# Designing a nanobody against an EAL domain-containing protein

The starting design is a 114-residue nanobody set against a mostly helical surface of an EAL domain-containing protein from Pseudomonadota.

Target sequence: MSMAFQPIVDNAKHQIYAYEALVRGPKEEPAGFILNQINDRNRYFFDQAARVTAIRLAAELGLSSSDCQTMLSINFMPNAIYNPKTCIRATIEAAKLYHFDLNRLIFEVAEAEKIVDRNHLMNIIDVYRYHGFTIAL

Starting binder sequence: QVQLVESGGGLVQAGGSLRLSCAASGSTDSIFMMGWYRQAPGKQRELVAAILFFGDTLYADSVKGRFTLSRDNAKNTVYLQMNSLKPEDTAVYYCNVLGEDDYWGQGTQVTVSS

All structures and binding changes here are computational predictions, not laboratory observations. Residues are numbered sequentially along each chain, not by an antibody scheme, and every edit is to the binder.

In the binder's CDR1, S30 rests on target F45, F32 on target F45, Q48 and A49, and M33 on target A90. In CDR2, F53 meets target F45, F54 covers target F46 and A49, and L58 lies against target V52 and Y98. Framework Y37 touches target E93. In CDR3, G99 makes a backbone hydrogen bond to target Y44, and D102 forms a salt bridge with target R89.

## Around target F45

Binder I31 grazes target F45, and binder F53 rests against it. How does a variant with I31W and F53Y compare with the start in affinity?

It is predicted to outperform the start and becomes the working design. W31 still only grazes target F45, but Y53 also reaches target N42, and binder E100 gains a backbone hydrogen bond to target T86. Tyrosine's hydroxyl may suit the polar asparagine, though neither edit is tested alone.

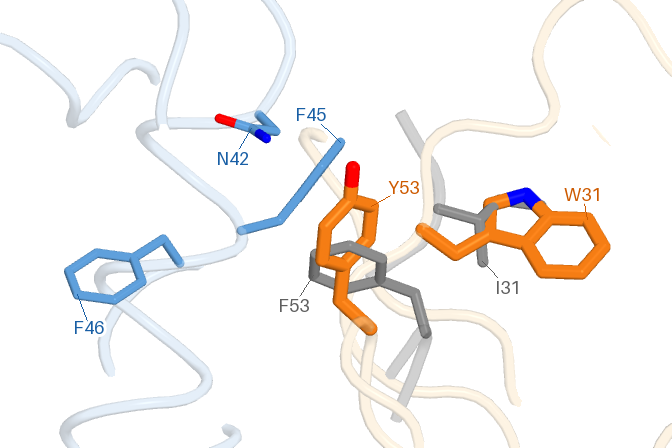
F53Y and I31W beside target N42, F45 and F46, with old side chains gray, new ones orange and target residues blue. Here and below, any dashes link polar atoms that lie close in one sampled model; the text follows the consensus of the predictions, so the two can differ.

Binder W31 and Y53 border target F45, while binder L98 lies on target R89 and A90. Do the reversions W31I and Y53F, together with L98I, push affinity up or down?

Down, in the prediction, so the working design stands. F53 gives up target N42, and I98 keeps target R89 but loses A90. Undoing the previous gain could explain the drop without any harm from L98I.

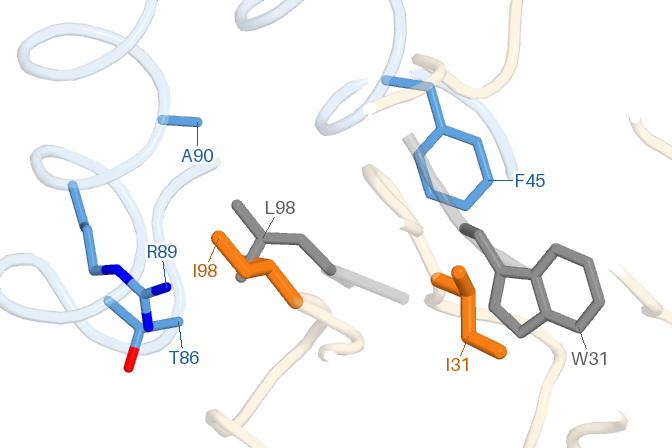
L98I and W31I with target F45, T86, R89 and A90.

Binder F32 nestles among target Y44, F45, Q48 and A90, binder D56 hydrogen-bonds to target T53, and binder L58 touches target V52. Would F32L, D56F and L58S compromise the binder's hold?

Yes, the predicted hold is far weaker, and the edits are dropped. The variant cannot be placed reliably, so its contacts are unknown. Removing hydrophobic surface at 32 and 58 while adding a ring at 56 may spoil the fit.

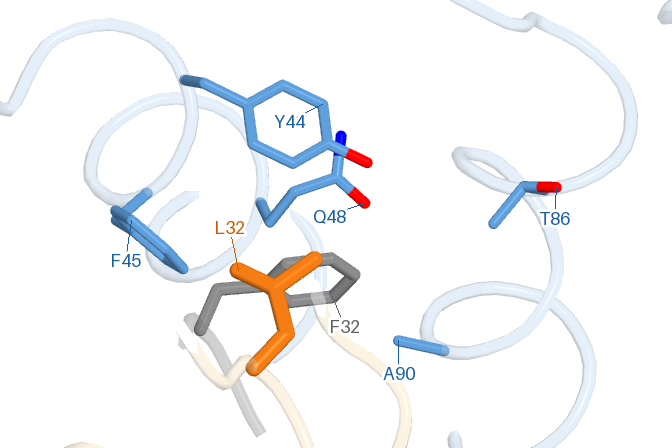
F32L among target Y44, F45, Q48, T86 and A90.

## CDR2 and the interface rim

Binder F54 covers target F46 and A49, near the bond from binder D56 to target T53. How do F54L and D56V alter the interaction?

The modelled interaction is greatly enhanced, and both edits carry forward. V56 settles on target A49 and V52, while L54 only brushes target M1 and F46. Binder L52 now meets target Q48, and binder Y53 hydrogen-bonds to target N42. Valine probably suits this nonpolar patch better than a charged aspartate, and a smaller residue 54 may let the loop settle.

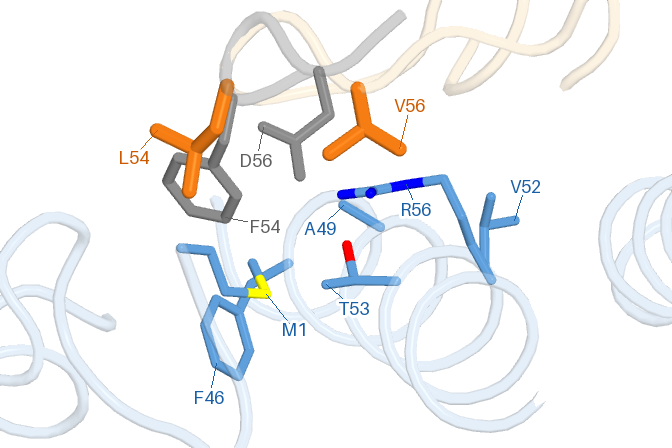
D56V and F54L with target M1, F46, A49, V52 and T53.

Binder M33 skims target A90, binder V56 sits on target A49 and V52, and binder E100 has no lasting partner. Could M33F, V56M and E100Y boost binding?

No, predicted binding falls sharply, and the working design stays. F33 rests on target A90 and Y100 on target Y44, F45 and Y82, but M56 shifts to target T53 and R56. Hydrogen bonds to target N42 and E93 disappear. The longer methionine may displace CDR2, although the other edits could share the blame.

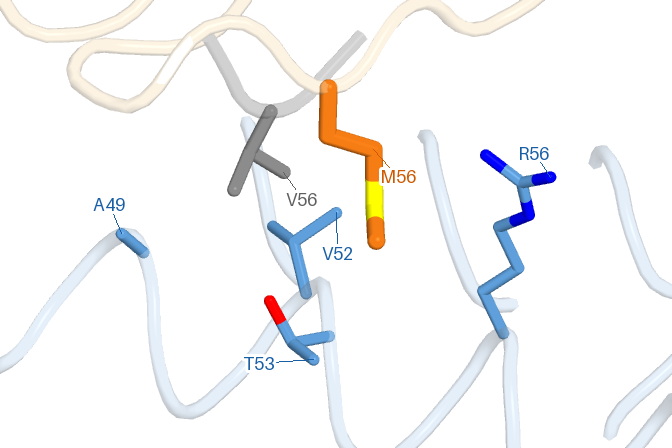
V56M beside target A49, V52, T53 and R56.

Binder S30 now only grazes target F45, as binder Y59 does target L97. How does the variant with S30D and Y59L compare in affinity?

It closely matches the working design in the prediction and is not kept. D30 reaches target Y82, L59 remains marginal, and binder Y37 gains a hydrogen bond to target R89. Both edited positions seem peripheral enough to tolerate change.

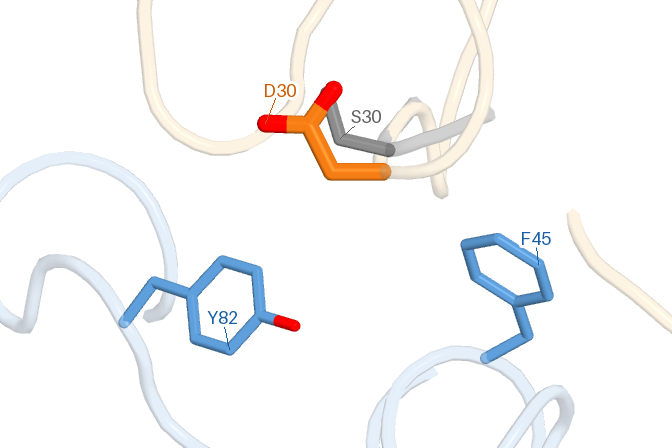
S30D near target F45 and Y82.

Binder V56 covers target A49 and V52, while binder N96 has no stable contact. Do V56L and N96D move affinity up or down?

Far down, by prediction, and both are discarded. D96 forms a salt bridge with target R89, but L56 loses target A49, and other CDR2 contacts with target N42, Q48 and A94 go too. As with methionine, extra length at 56 may unseat the loop, though a cost from D96 cannot be excluded.

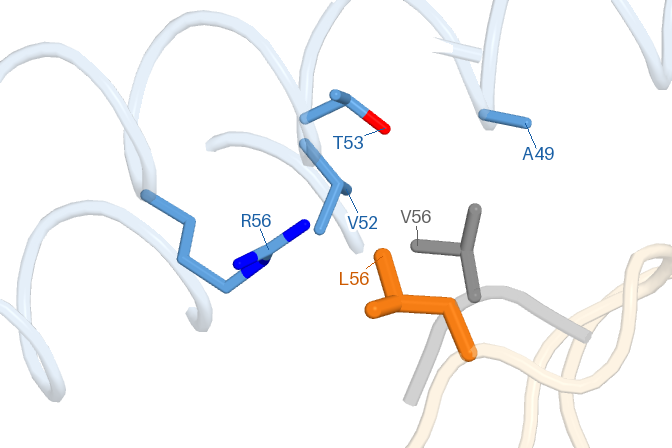
V56L against target A49, V52, T53 and R56.

## CDR1 and its neighboring loops

Binder W31 now has no persistent contact, and binder G99 just reaches target T86. Would W31I and G99A loosen the hold?

Probably not: the computed hold stays about the same, and the working design is unchanged. I31 brushes target F45, and A99 makes a backbone hydrogen bond to target T86. The tryptophan appears to contribute little here.

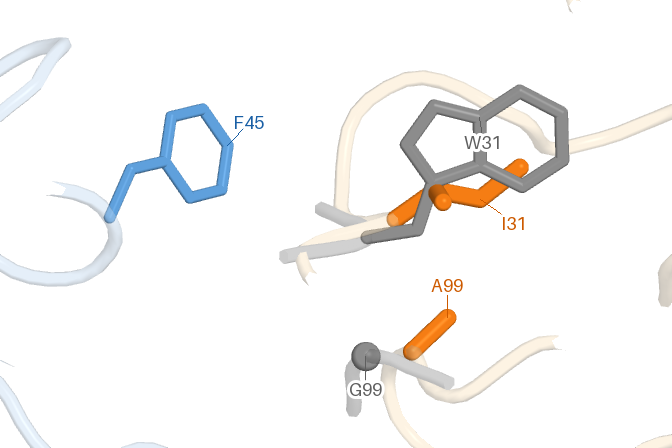
G99A and W31I with target F45.

Binder D29 and M33 lightly touch target F45 and A90 respectively, while binder L58 lies among target V52, A94, L97 and Y98. What do D29I, M33R and L58I do to the interaction?

The predicted interaction is greatly diminished, and none is kept. No dependable binding arrangement emerges. One possible cause is that arginine brings a positive charge to a largely nonpolar spot near target R89.

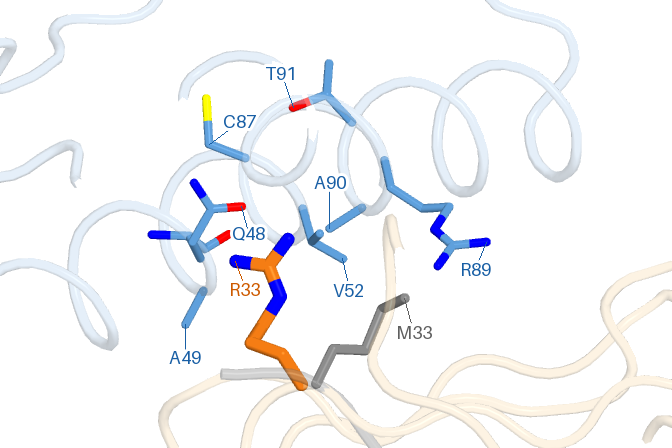
M33R, laid onto the working design's pose, near target Q48, V52, R89 and A90.

Binder F32 leans on target F45, binder T57 grazes target Y98, and binder D101 has no regular partner. Could F32V, T57I and D101S strengthen binding?

No, binding is expected to weaken greatly, so the edits are set aside. V32 touches target Y44, F45 and Q48, while I57 and S101 make no lasting contact. CDR2 loses contacts with target N42, Q48 and A49. Perhaps the ring at 32 helps position the neighboring loop in a way valine cannot.

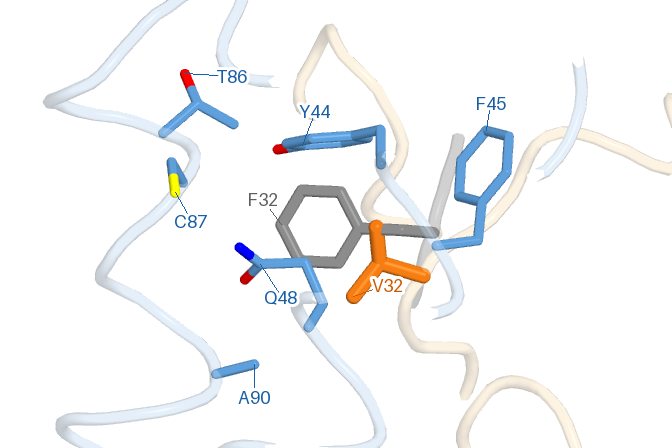
F32V among target Y44, F45, Q48 and T86.

Binder M33 skims target A90, binder Y53 hydrogen-bonds to target N42, and binder L58 contacts target V52, A94, L97 and Y98. How does a variant with M33W, Y53F and L58I compare?

It outperforms the working design in predicted affinity and replaces it. W33 spreads over target A90 and E93. F53 loses the hydrogen bond but still lies against target N42, F45 and F46, and I58 keeps leucine's partners. The broad indole plausibly fills space that methionine leaves open, although this round does not isolate it. L58I is evidently tolerated here, which points to M33R or D29I in the earlier loss.

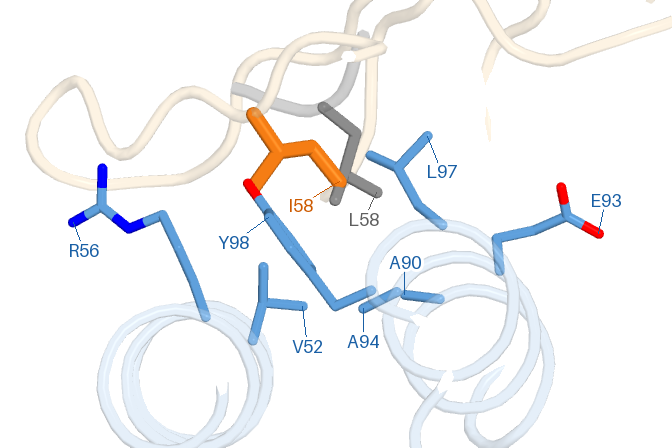
L58I among target V52, A94, L97 and Y98.

## Target R89 and the patch around target V52

Binder G55 has no stable contact, and binder D102 pairs with target R89. Do G55D and D102E push affinity up or down?

Neither, the prediction suggests, and they are not adopted. D55 finds no steady partner, while E102 keeps the salt bridge, probably because either acidic side chain can reach the flexible arginine.

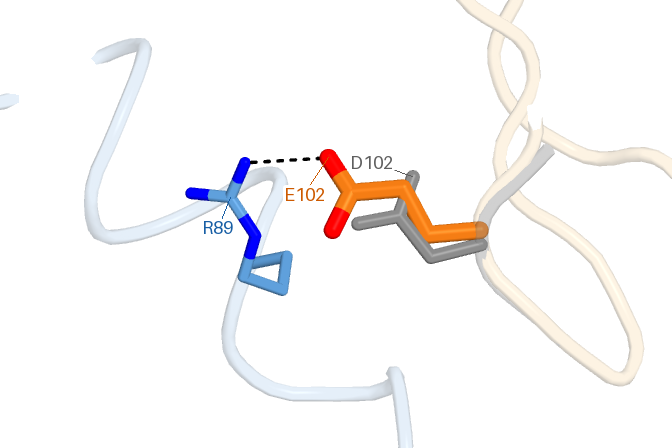
D102E beside target R89.

Binder V56 rests on target A49, and binder D102 has its salt bridge to target R89. Would V56Y and D102Y compromise the hold?

Yes, severely in the model, and the working design stands. The variant has no trustworthy placement. Tyrosine may crowd position 56 and cannot supply the charge at 102, and either could account for the loss.

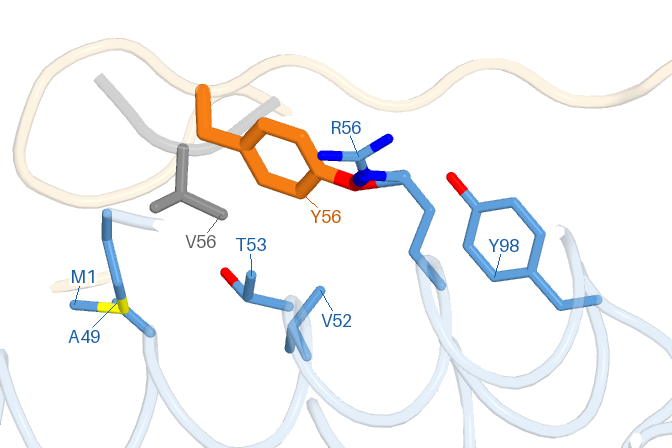
V56Y with target A49, V52, T53 and R56.

Binder F32 contacts target Y44, F45, Q48 and T86, and binder L98 lies along target R89. How do F32L and L98H alter the interaction?

The computed interaction is diminished, and both are dropped. L32 no longer reaches target T86, and binder G99 loses its backbone hydrogen bond to that residue. H98 adds a hydrogen bond to target R89, apparently too little to compensate. Leucine may underfill the ring's space.

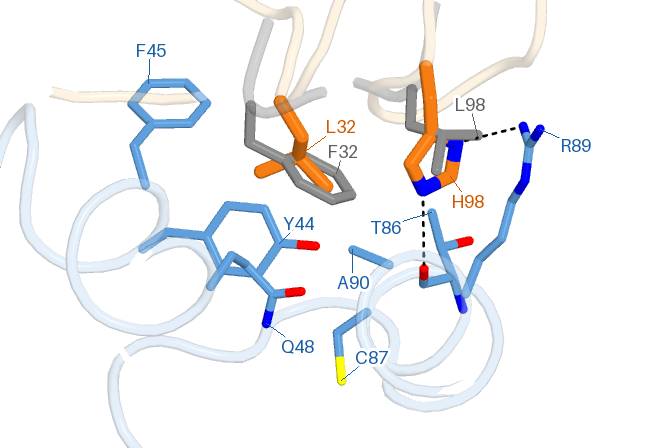
F32L and L98H with target Y44, F45, Q48, T86 and R89.

Binder G55 lacks a steady partner, binder G99 bonds through its backbone to target T86, and binder D102 pairs with target R89. Could G55D, G99A and D102E boost binding?

No, predicted binding stays about level, and the working design is retained. The backbone bond and salt bridge both survive, as might be expected of conservative edits at 99 and 102. Added contacts with target R56 and A90 bring no clear benefit.

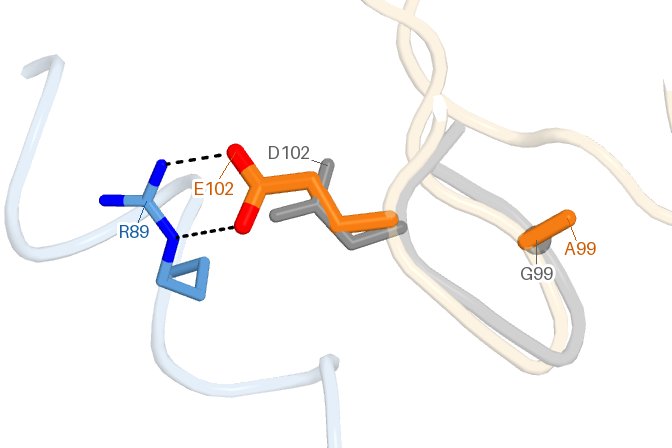
G99A and D102E with target R89.

Binder F53 lies against target N42, F45 and F46, and binder I58 against target V52, A94, L97 and Y98. How does the variant with F53I and I58V compare?

It falls far short in predicted affinity and is not kept. I53 only brushes target F45 and A49, V58 retains just target L97, and binder Y37 loses its hydrogen bond to target E93. The smaller side chains probably leave both patches underfilled.

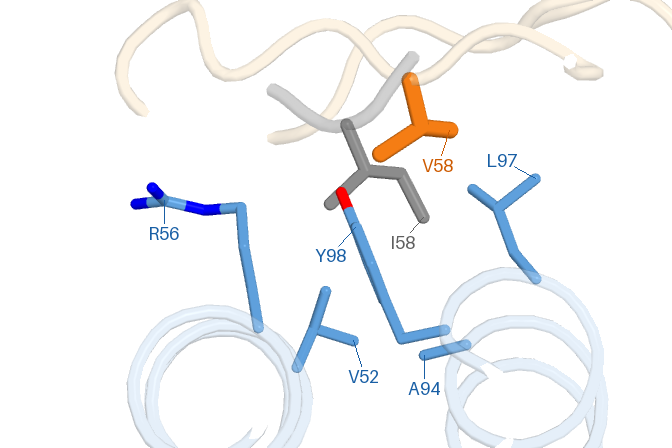
I58V among target V52, A94, L97 and Y98.

## The whole interface

The best design carries I31W, M33W, F54L, D56V and L58I, with position 53 back to phenylalanine. It is predicted to bind far better than the start, with a confidently modelled interface.

Final binder sequence: QVQLVESGGGLVQAGGSLRLSCAASGSTDSWFWMGWYRQAPGKQRELVAAILFLGVTIYADSVKGRFTLSRDNAKNTVYLQMNSLKPEDTAVYYCNVLGEDDYWGQGTQVTVSS

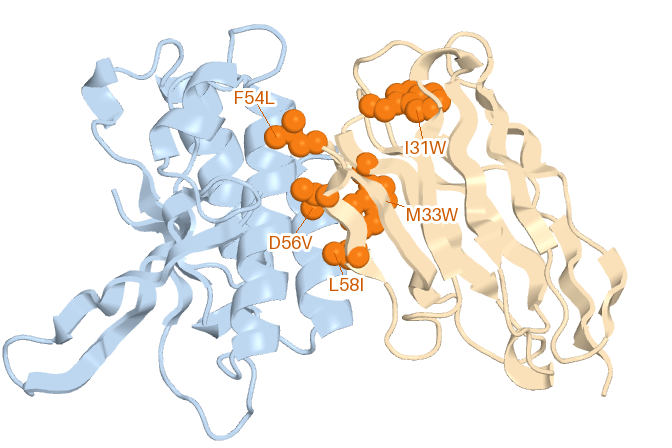
The final complex, with the target pale blue, the binder pale orange and side chains that differ from the start as orange spheres.

The predictions favor a closely fitted hydrophobic center, though edits always come in groups, so individual preferences are inferred. They favor phenylalanine at binder 32 against target Y44, F45 and Q48, and phenylalanine or tyrosine at binder 53 beside target N42 and F45. Tryptophan fits at binder 33 over target A90 and E93, compact valine at binder 56 on target A49, and leucine at binder 54 by target F46. Binder 58 does best with leucine or isoleucine spanning target V52, A94, L97 and Y98.

Polar contacts surround this center. An acidic residue at binder 102 pairs with target R89, and binder Y37 hydrogen-bonds to target R89 and E93. Binder D101 and K64 form salt bridges with target K85 and E60 respectively.

The predictions argue against shrinking binder 32, 53 or 58, exceeding valine's size at 56, placing arginine at 33 or removing the charge at 102. A new contact is no guarantee of better predicted binding, especially when it comes at the expense of CDR2's fit.